The target was the phage head closure protein from Enterobacteriaceae.

Target sequence: MEAGKLRDLVQLLQPVSRQNSIGELVNNFEPYSTPIYADVRVVSGREQLKAGVEKTQQIYTIQIRYCAALRSAWRVRIETGVTAGEVLEINTLQPDNKRRWITIAGTSL

Starting binder sequence: LEELRELIREAIRLYEEAEDEDEKEDIEYFIQIVEPGLRNPEHLRYLYENLGVLEAEVEAEAEEEGSEILEYLVSLIKRARRAILRYLESQ

Structure prediction before any mutation:
């Protein structure tokens, strides 16, 4: 038994379309439920050029208890640890065969 | 929060008693989220909510499978949630 594997909290962020005060439709990411316990691991860092400026992206693997509502259009914010504050774009969602766990591969924005 | 430490010890014994891997996974998950919550009292409200979700899931599994192991785990979860609630109300 591996004690302490779920040592982080993550906040799932659900995309929500809302009208602003001038009637314009905007897409926001809003917290879905409470932060949940997670196994957060940094897989690699990659350099990315944007407008001629190098930016290192981090690739994460996050394991959480299965959540049927979660979709790849959502985002994940890390709430704890040295990477707290990181917001991730979801690249893949891989539930296990029994749908007890789901593994998220995400890239930092 | 001394009660949460005792509940962890009970859960470890339950883990060793369980033979079914699905039962072991549920017990292990309980241990894995209670332990960090105990070290971080500022996150206990999140632990309380996460345990509520787990309670509902395990209770349904225990009924469906007829598992005495999972019934005992449900009682541990309920006791953990009550201990946390008492702590949060005393703050």
């Amino acid at each position: 038994m591996e004690a302490g594997k779920l040592r982080d909290l993550v906040q799932l962020l659900q995309p929500v379309s809302r009208q602003n005060s001038i009637g314009e439709l905007v897409n926001n990411f809003e917290p879905y439920s409470t932060p949940i316990y997670a196994d957060v691991r940094v897989v690699s860092g990659r350099e990315q050029l944007k407008a001629g400026v190098e930016k290192t992206q981090q690739i994460y693997t996050i394991q959480i208890r299965y959540c049927a509502a979660l979709r790849s259009a959502w985002r994940v914010r890390i709430e704890t640890g040295v990477t707290a504050g990181e917001v991730l774009e979801i690249n893949t969602l891989q539930p296990d065969n029994k749908r007890r766990w789901i593994t998220i591969a995400g890239t930092s924005l | 929060l001394e009660e949460l430490r005792e509940l962890i010890r009970e859960a470890i014994r339950l883990y060793e008693e369980a033979e079914d891997e699905d039962e072991k996974e549920d017990i292990e998950y309980f241990i894995q989220i209670v332990e960090p919550g105990l070290r971080n009292p500022e996150h206990l409200r999140y632990l309380y909510e996460n345990l509520g979700v787990l309670e509902a899931e395990v209770e349904a599994e225990a009924e469906e499978e007829g598992s005495e192991i999972l019934e005992y785990l449900v009682s541990l979860i309920k006791r953990a949630r009550r201990a946390i609630l008492r702590y949060l109300e005393s703050q």

Binding was never measured, and every structure and outcome here is a computed prediction.

## Design 1: E25N

Binder E25, on helix 2, formed a salt bridge with target R100. With E25N, the binder was predicted to hold the target about as firmly, so the start remained the working design.

N25 rested against target R100 and hydrogen-bonded to W101. Binder D22 lost its polar links to target K98 and R100, and binder D26 its bridge to R100. The new contacts may have offset these losses.

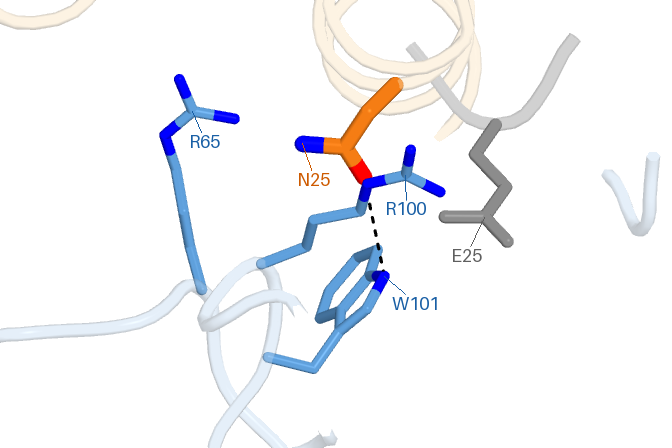
E25N, with the old side chain gray, the new one orange, and target R65, R100 and W101 blue. These views use one predicted model apiece and draw its polar contacts as dashes; the text counts only contacts that most of the models share.

## Design 2: D22S, I31V, N50K

Binder D22 paired with target K98 and made a backbone hydrogen bond to R100, while binder I31 touched target M1. On helix 3, binder N50 bonded to the target's P35 backbone and lay against Y37. This variant of the working design was predicted to be a far weaker binder.

It could not be placed reliably on the target. Losing two short hydrogen-bonding side chains was a plausible cause, though no swap was isolated.

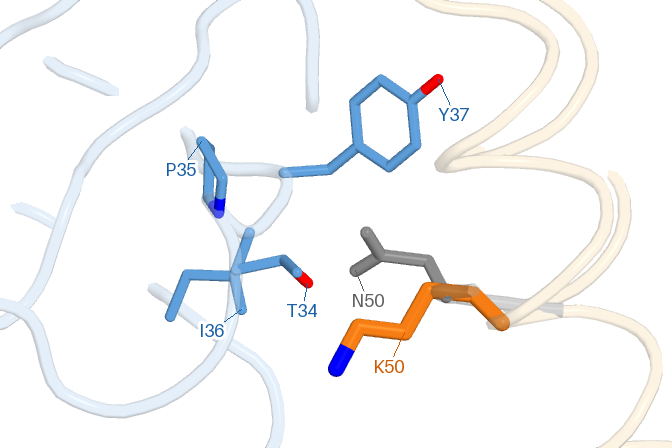
N50K beside target T34, P35, I36 and Y37.

## Design 3: D22Y, Y46F, E61D

Binder D22 engaged target K98 and R100, Y46 covered target L9 and P35, and E61 bridged to target R100. The binder bearing these swaps performed like the working design in the prediction and was not kept.

F46 and D61 preserved the old contacts, suggesting that neither the hydroxyl nor the longer acid was essential. Y22 lay against target K98 and R100. Binder E21 and E25 now paired with target K98, with E25 giving up its bridge to R100.

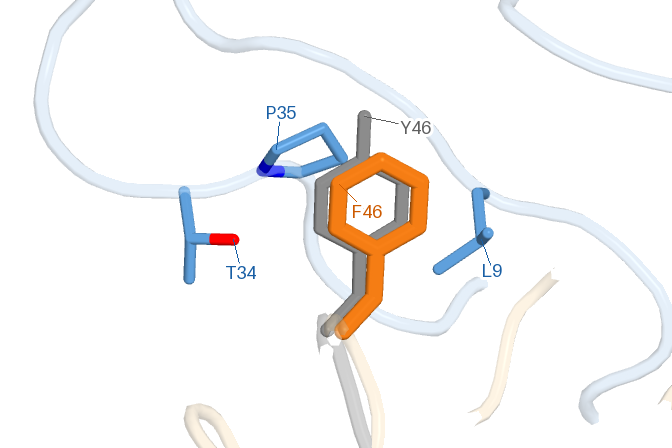
Y46F beside target L9, T34 and P35.

## Design 4: E28D, L47A, L54F

Binder E28 touched target M1 and bonded to the E2 backbone. On helix 3, L47 met target Y37 and L54 grazed target R65. Against the working design, the swaps raised predicted affinity, and all three were carried forward.

F54 settled against target R65, perhaps because a flat ring suits arginine's planar charged group. A47 made a backbone hydrogen bond to target Y37. D28 only brushed target A3, while binder Q32 gained a bond to the target's G4 backbone. No single swap could be credited.

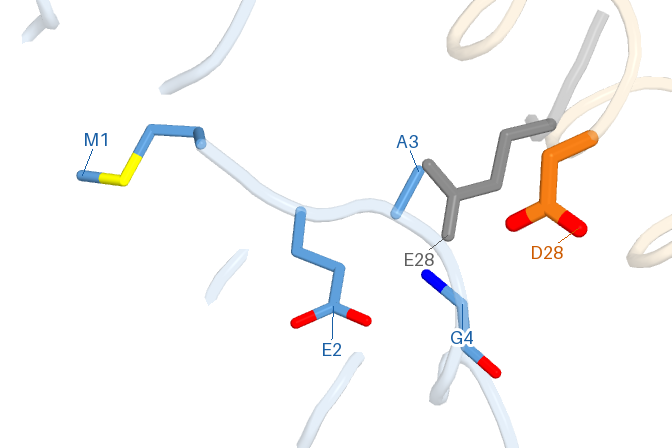
E28D beside target M1, E2, A3 and G4.

## Design 5: D22E, D28P, I33V

Binder D22 engaged target K98 and R100, D28 skimmed target A3, and I33 touched target Y37. With these swaps, the binder was predicted to hold the target less firmly.

E22 and V33 kept their partners, and binder P28, Y15 and I31 gained contact with target M1. However, binder Q32 lost its bond to target G4. Proline lacks the backbone hydrogen that a helix uses, so it may have strained helix 2.

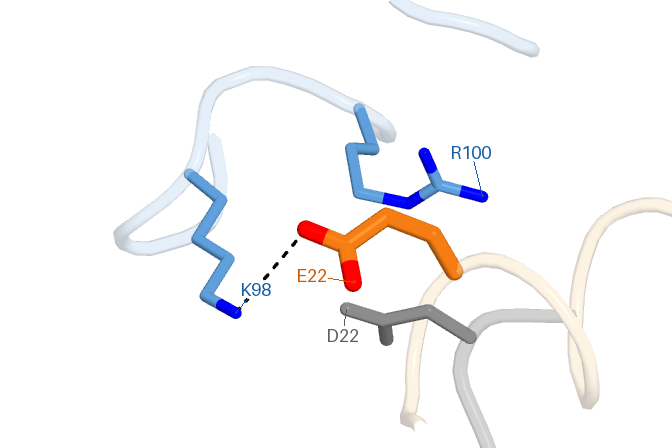
D22E beside target K98 and R100.

## Design 6: D26T, Y29M, H43R

Binder D26 bridged target R65 and R100, Y29 sat against target L6, R65 and W101, and H43 touched target L9. As a variant of the working design, this was a much weaker binder in the prediction.

No dependable arrangement of the complex emerged. Removing both an acid shared by two arginines and the broad ring beside it probably undermined the interface, although H43R could have contributed.

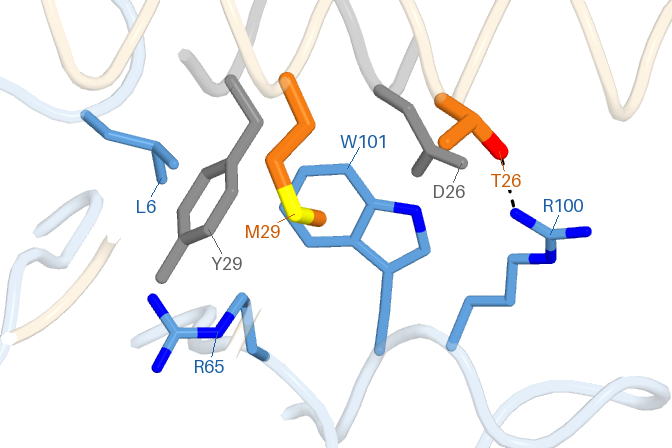
Y29M and D26T beside target L6, R65, R100 and W101.

## Design 7: E25Q, Y29E, N50H

Binder E25 bonded to target R100 and W101, and Y29 contacted target L6, R65 and W101. Binder N50 held the target's P35 backbone and touched I36 and Y37. The binder bearing these swaps was predicted to underperform the working design by a wide margin.

Its position on the target was uncertain. Possible causes included a charge replacing the ring beside nonpolar side chains, and histidine fitting poorly where asparagine had met the backbone.

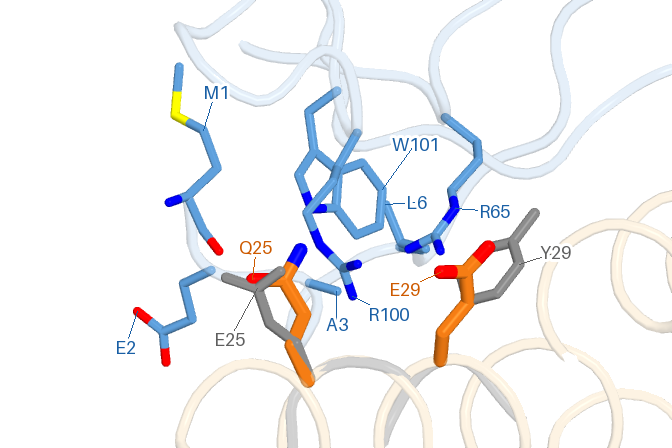
E25Q and Y29E, laid onto the earlier design's pose, with target residues including L6, R65, R100 and W101.

## Design 8: Y46F, N50A, E57D

Along helix 3, binder Y46 covered target L9 and P35, N50 engaged target P35 through Y37, and E57 paired with target R65. Relative to the working design, the swaps sharply lowered predicted affinity.

The complex was too uncertain to show contacts. Since Y46F had been tolerated in design 3, the likelier causes were the lost hydrogen-bonding amide at 50 or the shorter reach of D57.

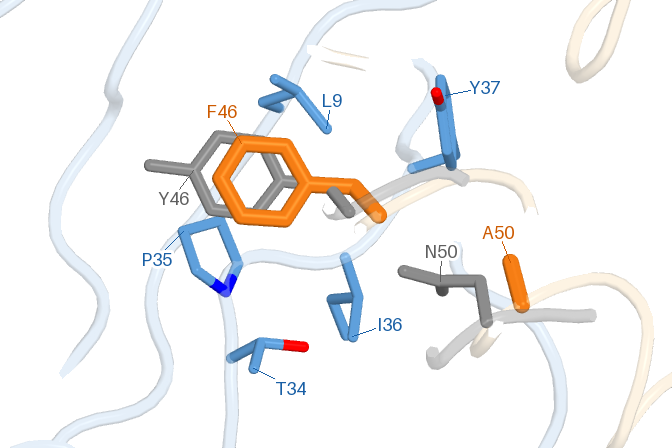
Y46F and N50A beside target L9 and T34 through Y37.

## Design 9: F54Y

Binder F54 lay against target R65. With F54Y, the modelled binder held the target less firmly.

Y54 scarcely reached that arginine, and binder Q32 lost its bond to target G4. The added hydroxyl may have kept the ring from seating closely.

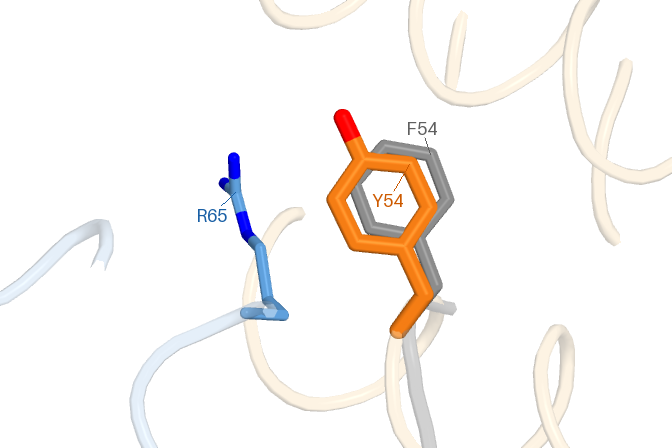
F54Y beside target R65.

## Design 10: D22Y

Binder D22 formed a salt bridge with target K98 and both touched R100 and made a backbone hydrogen bond to it. As a variant of the working design, D22Y was predicted to be a stronger binder and was adopted.

Y22 kept the backbone bond and lay against both residues. Binder E25 gained packing against target W101, though Q32 lost its bond to target G4. A ring along the long lysine and arginine side chains apparently outweighed the salt bridge. In design 3, the companion swaps or different background may have masked this benefit.

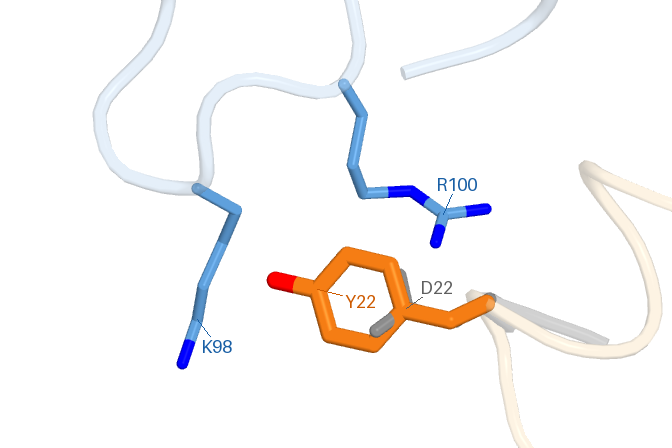
D22Y beside target K98 and R100.

## Design 11: Y22E, E25Y, E49K

Binder Y22 contacted target K98 and R100, E25 bonded to target R100 and W101, and E49 touched target T34. In the prediction, the binder bearing these swaps fell far short of the working design.

Y25 touched target R65, R100 and W101, hydrogen-bonding to R65 and the R100 backbone. E22 and K49 kept their neighbours. Yet the backbone bond at 22 and the salt bridge at 25 disappeared, and binder Y29 lost target W101. The new ring may have crowded Y29, although its effect was not isolated.

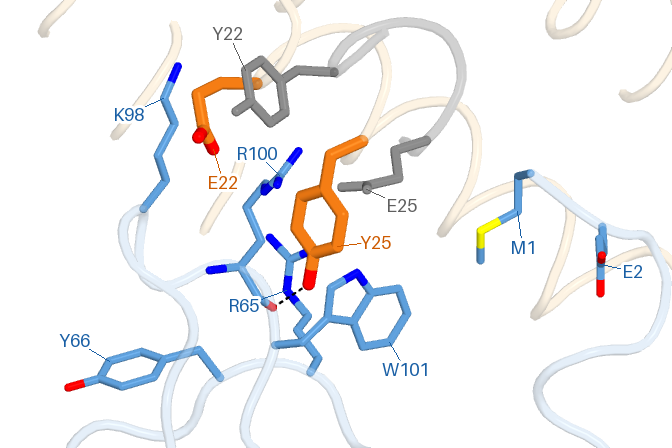
E25Y and Y22E with target residues including R65, K98, R100 and W101.

## Design 12: D28E

Binder D28 made only glancing contact with target E2. Restoring glutamate kept predicted affinity near the working design's baseline, and D28 stayed.

E28 merely brushed target M1 and E2, suggesting that acid length mattered little here.

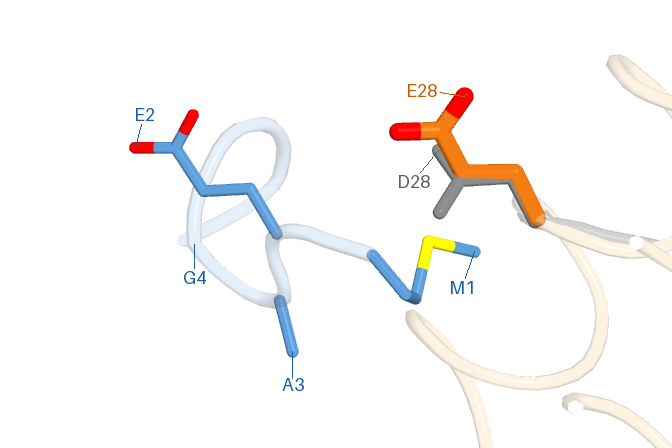
D28E beside target M1, E2, A3 and G4.

## Design 13: Y22H, D28P, A47P

Binder Y22 engaged target K98 and R100, D28 grazed target E2, and A47 made a backbone bond to target Y37. With these swaps, the binder was expected to hold the target far less firmly.

No trustworthy placement was found. A proline in each contacting helix may have distorted the binding face, and the smaller ring at 22 could have added to the loss.

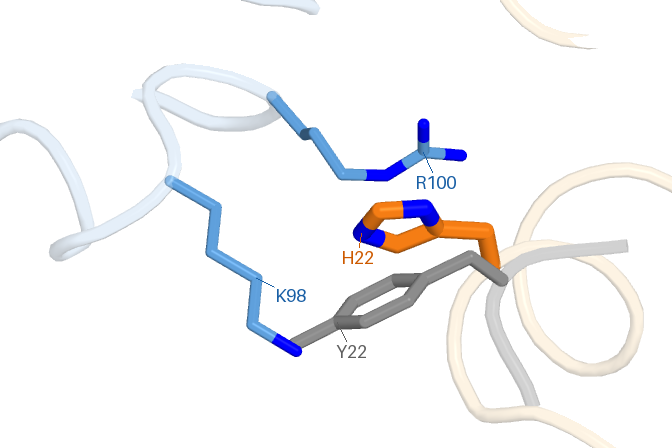
Y22H beside target K98 and R100.

## Design 14: E21P, P36D, Y72R

Binder E21 and P36 on helix 2, and Y72 on helix 4, had no consistent target contacts. This variant was predicted to bind more strongly than the working design and replaced it.

D36 touched and hydrogen-bonded to target Y37, while binder A47 lost its bond there. P21 met target M1, and R72 found no steady partner. Binder E25 gained contact with target A3, and Q32 regained the target's G4 backbone. The new contacts at both ends of helix 2 plausibly helped, though their shares were unknown. Proline probably fitted at 21 because helices tolerate it near their start.

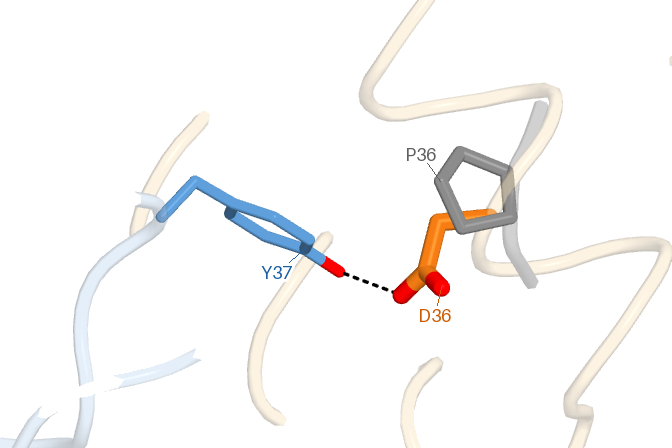
P36D beside target Y37.

## Design 15: E59A, E71R, R86E

Binder E59 on helix 3, and E71 and R86 on helix 4, lacked stable contact with the target. The binder bearing these swaps was predicted to perform like the working design, which was retained.

The replacements also lacked partners, probably explaining why even charge reversals made little difference.

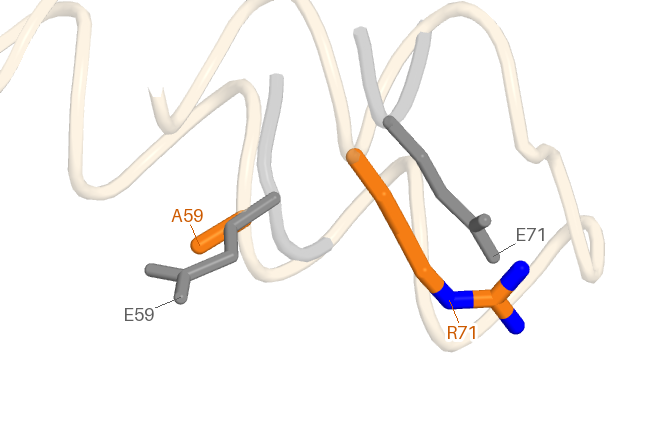
E59A and E71R, with no target residue near enough to draw.

## Design 16: L38I

Binder L38, on helix 2, had no lasting target contact. L38I left predicted affinity at about the working design's level and was not adopted.

I38 did not engage the target either, as might be expected of a conservative swap outside the interface.

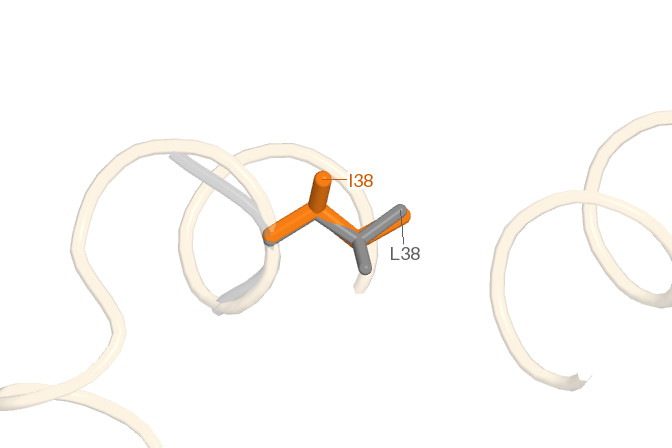
L38I, with no target residue close enough to show.

## What the predictions favored

Design 14 was the best overall, with far stronger predicted binding than the start. It carried E21P, D22Y, E28D, P36D, L47A, L54F and Y72R.

Final binder sequence: LEELRELIREAIRLYEEAEDPYEKEDIDYFIQIVEDGLRNPEHLRYAYENLGVFEAEVEAEAEEEGSEILERLVSLIKRARRAILRYLESQ

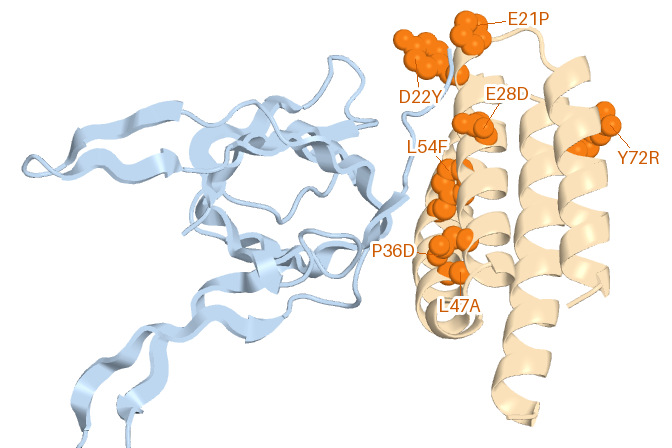
The final complex, with the target pale blue, the binder pale orange, and side chains that differ from the start as orange spheres.

At the target's basic patch of R65, K98 and R100, the predictions favored acids combined with aromatic rings. Binder E25, D26, E57 and E61 supplied the salt bridges, while Y29 lay against target L6, R65 and W101. Single swaps supported tyrosine over aspartate at binder position 22, and phenylalanine over tyrosine at 54.

Along target T34 through Y37, the favored binder offered a ring at 46, a nonpolar side chain at 33, and short hydrogen-bonding side chains at 36 and 50. Binder P21, Y22, E25 and Q32 held the target's N-terminal segment. Acid length at binder position 28, and the swaps tried at 38, 59, 71 and 86, mattered little.

The predictions argued against proline at binder positions 28 and 47, and against replacing Y29 or N50. These changes were only tried alongside others, so individual blame remained uncertain, but every design that lost binder Y29 or N50 was predicted to bind far more weakly.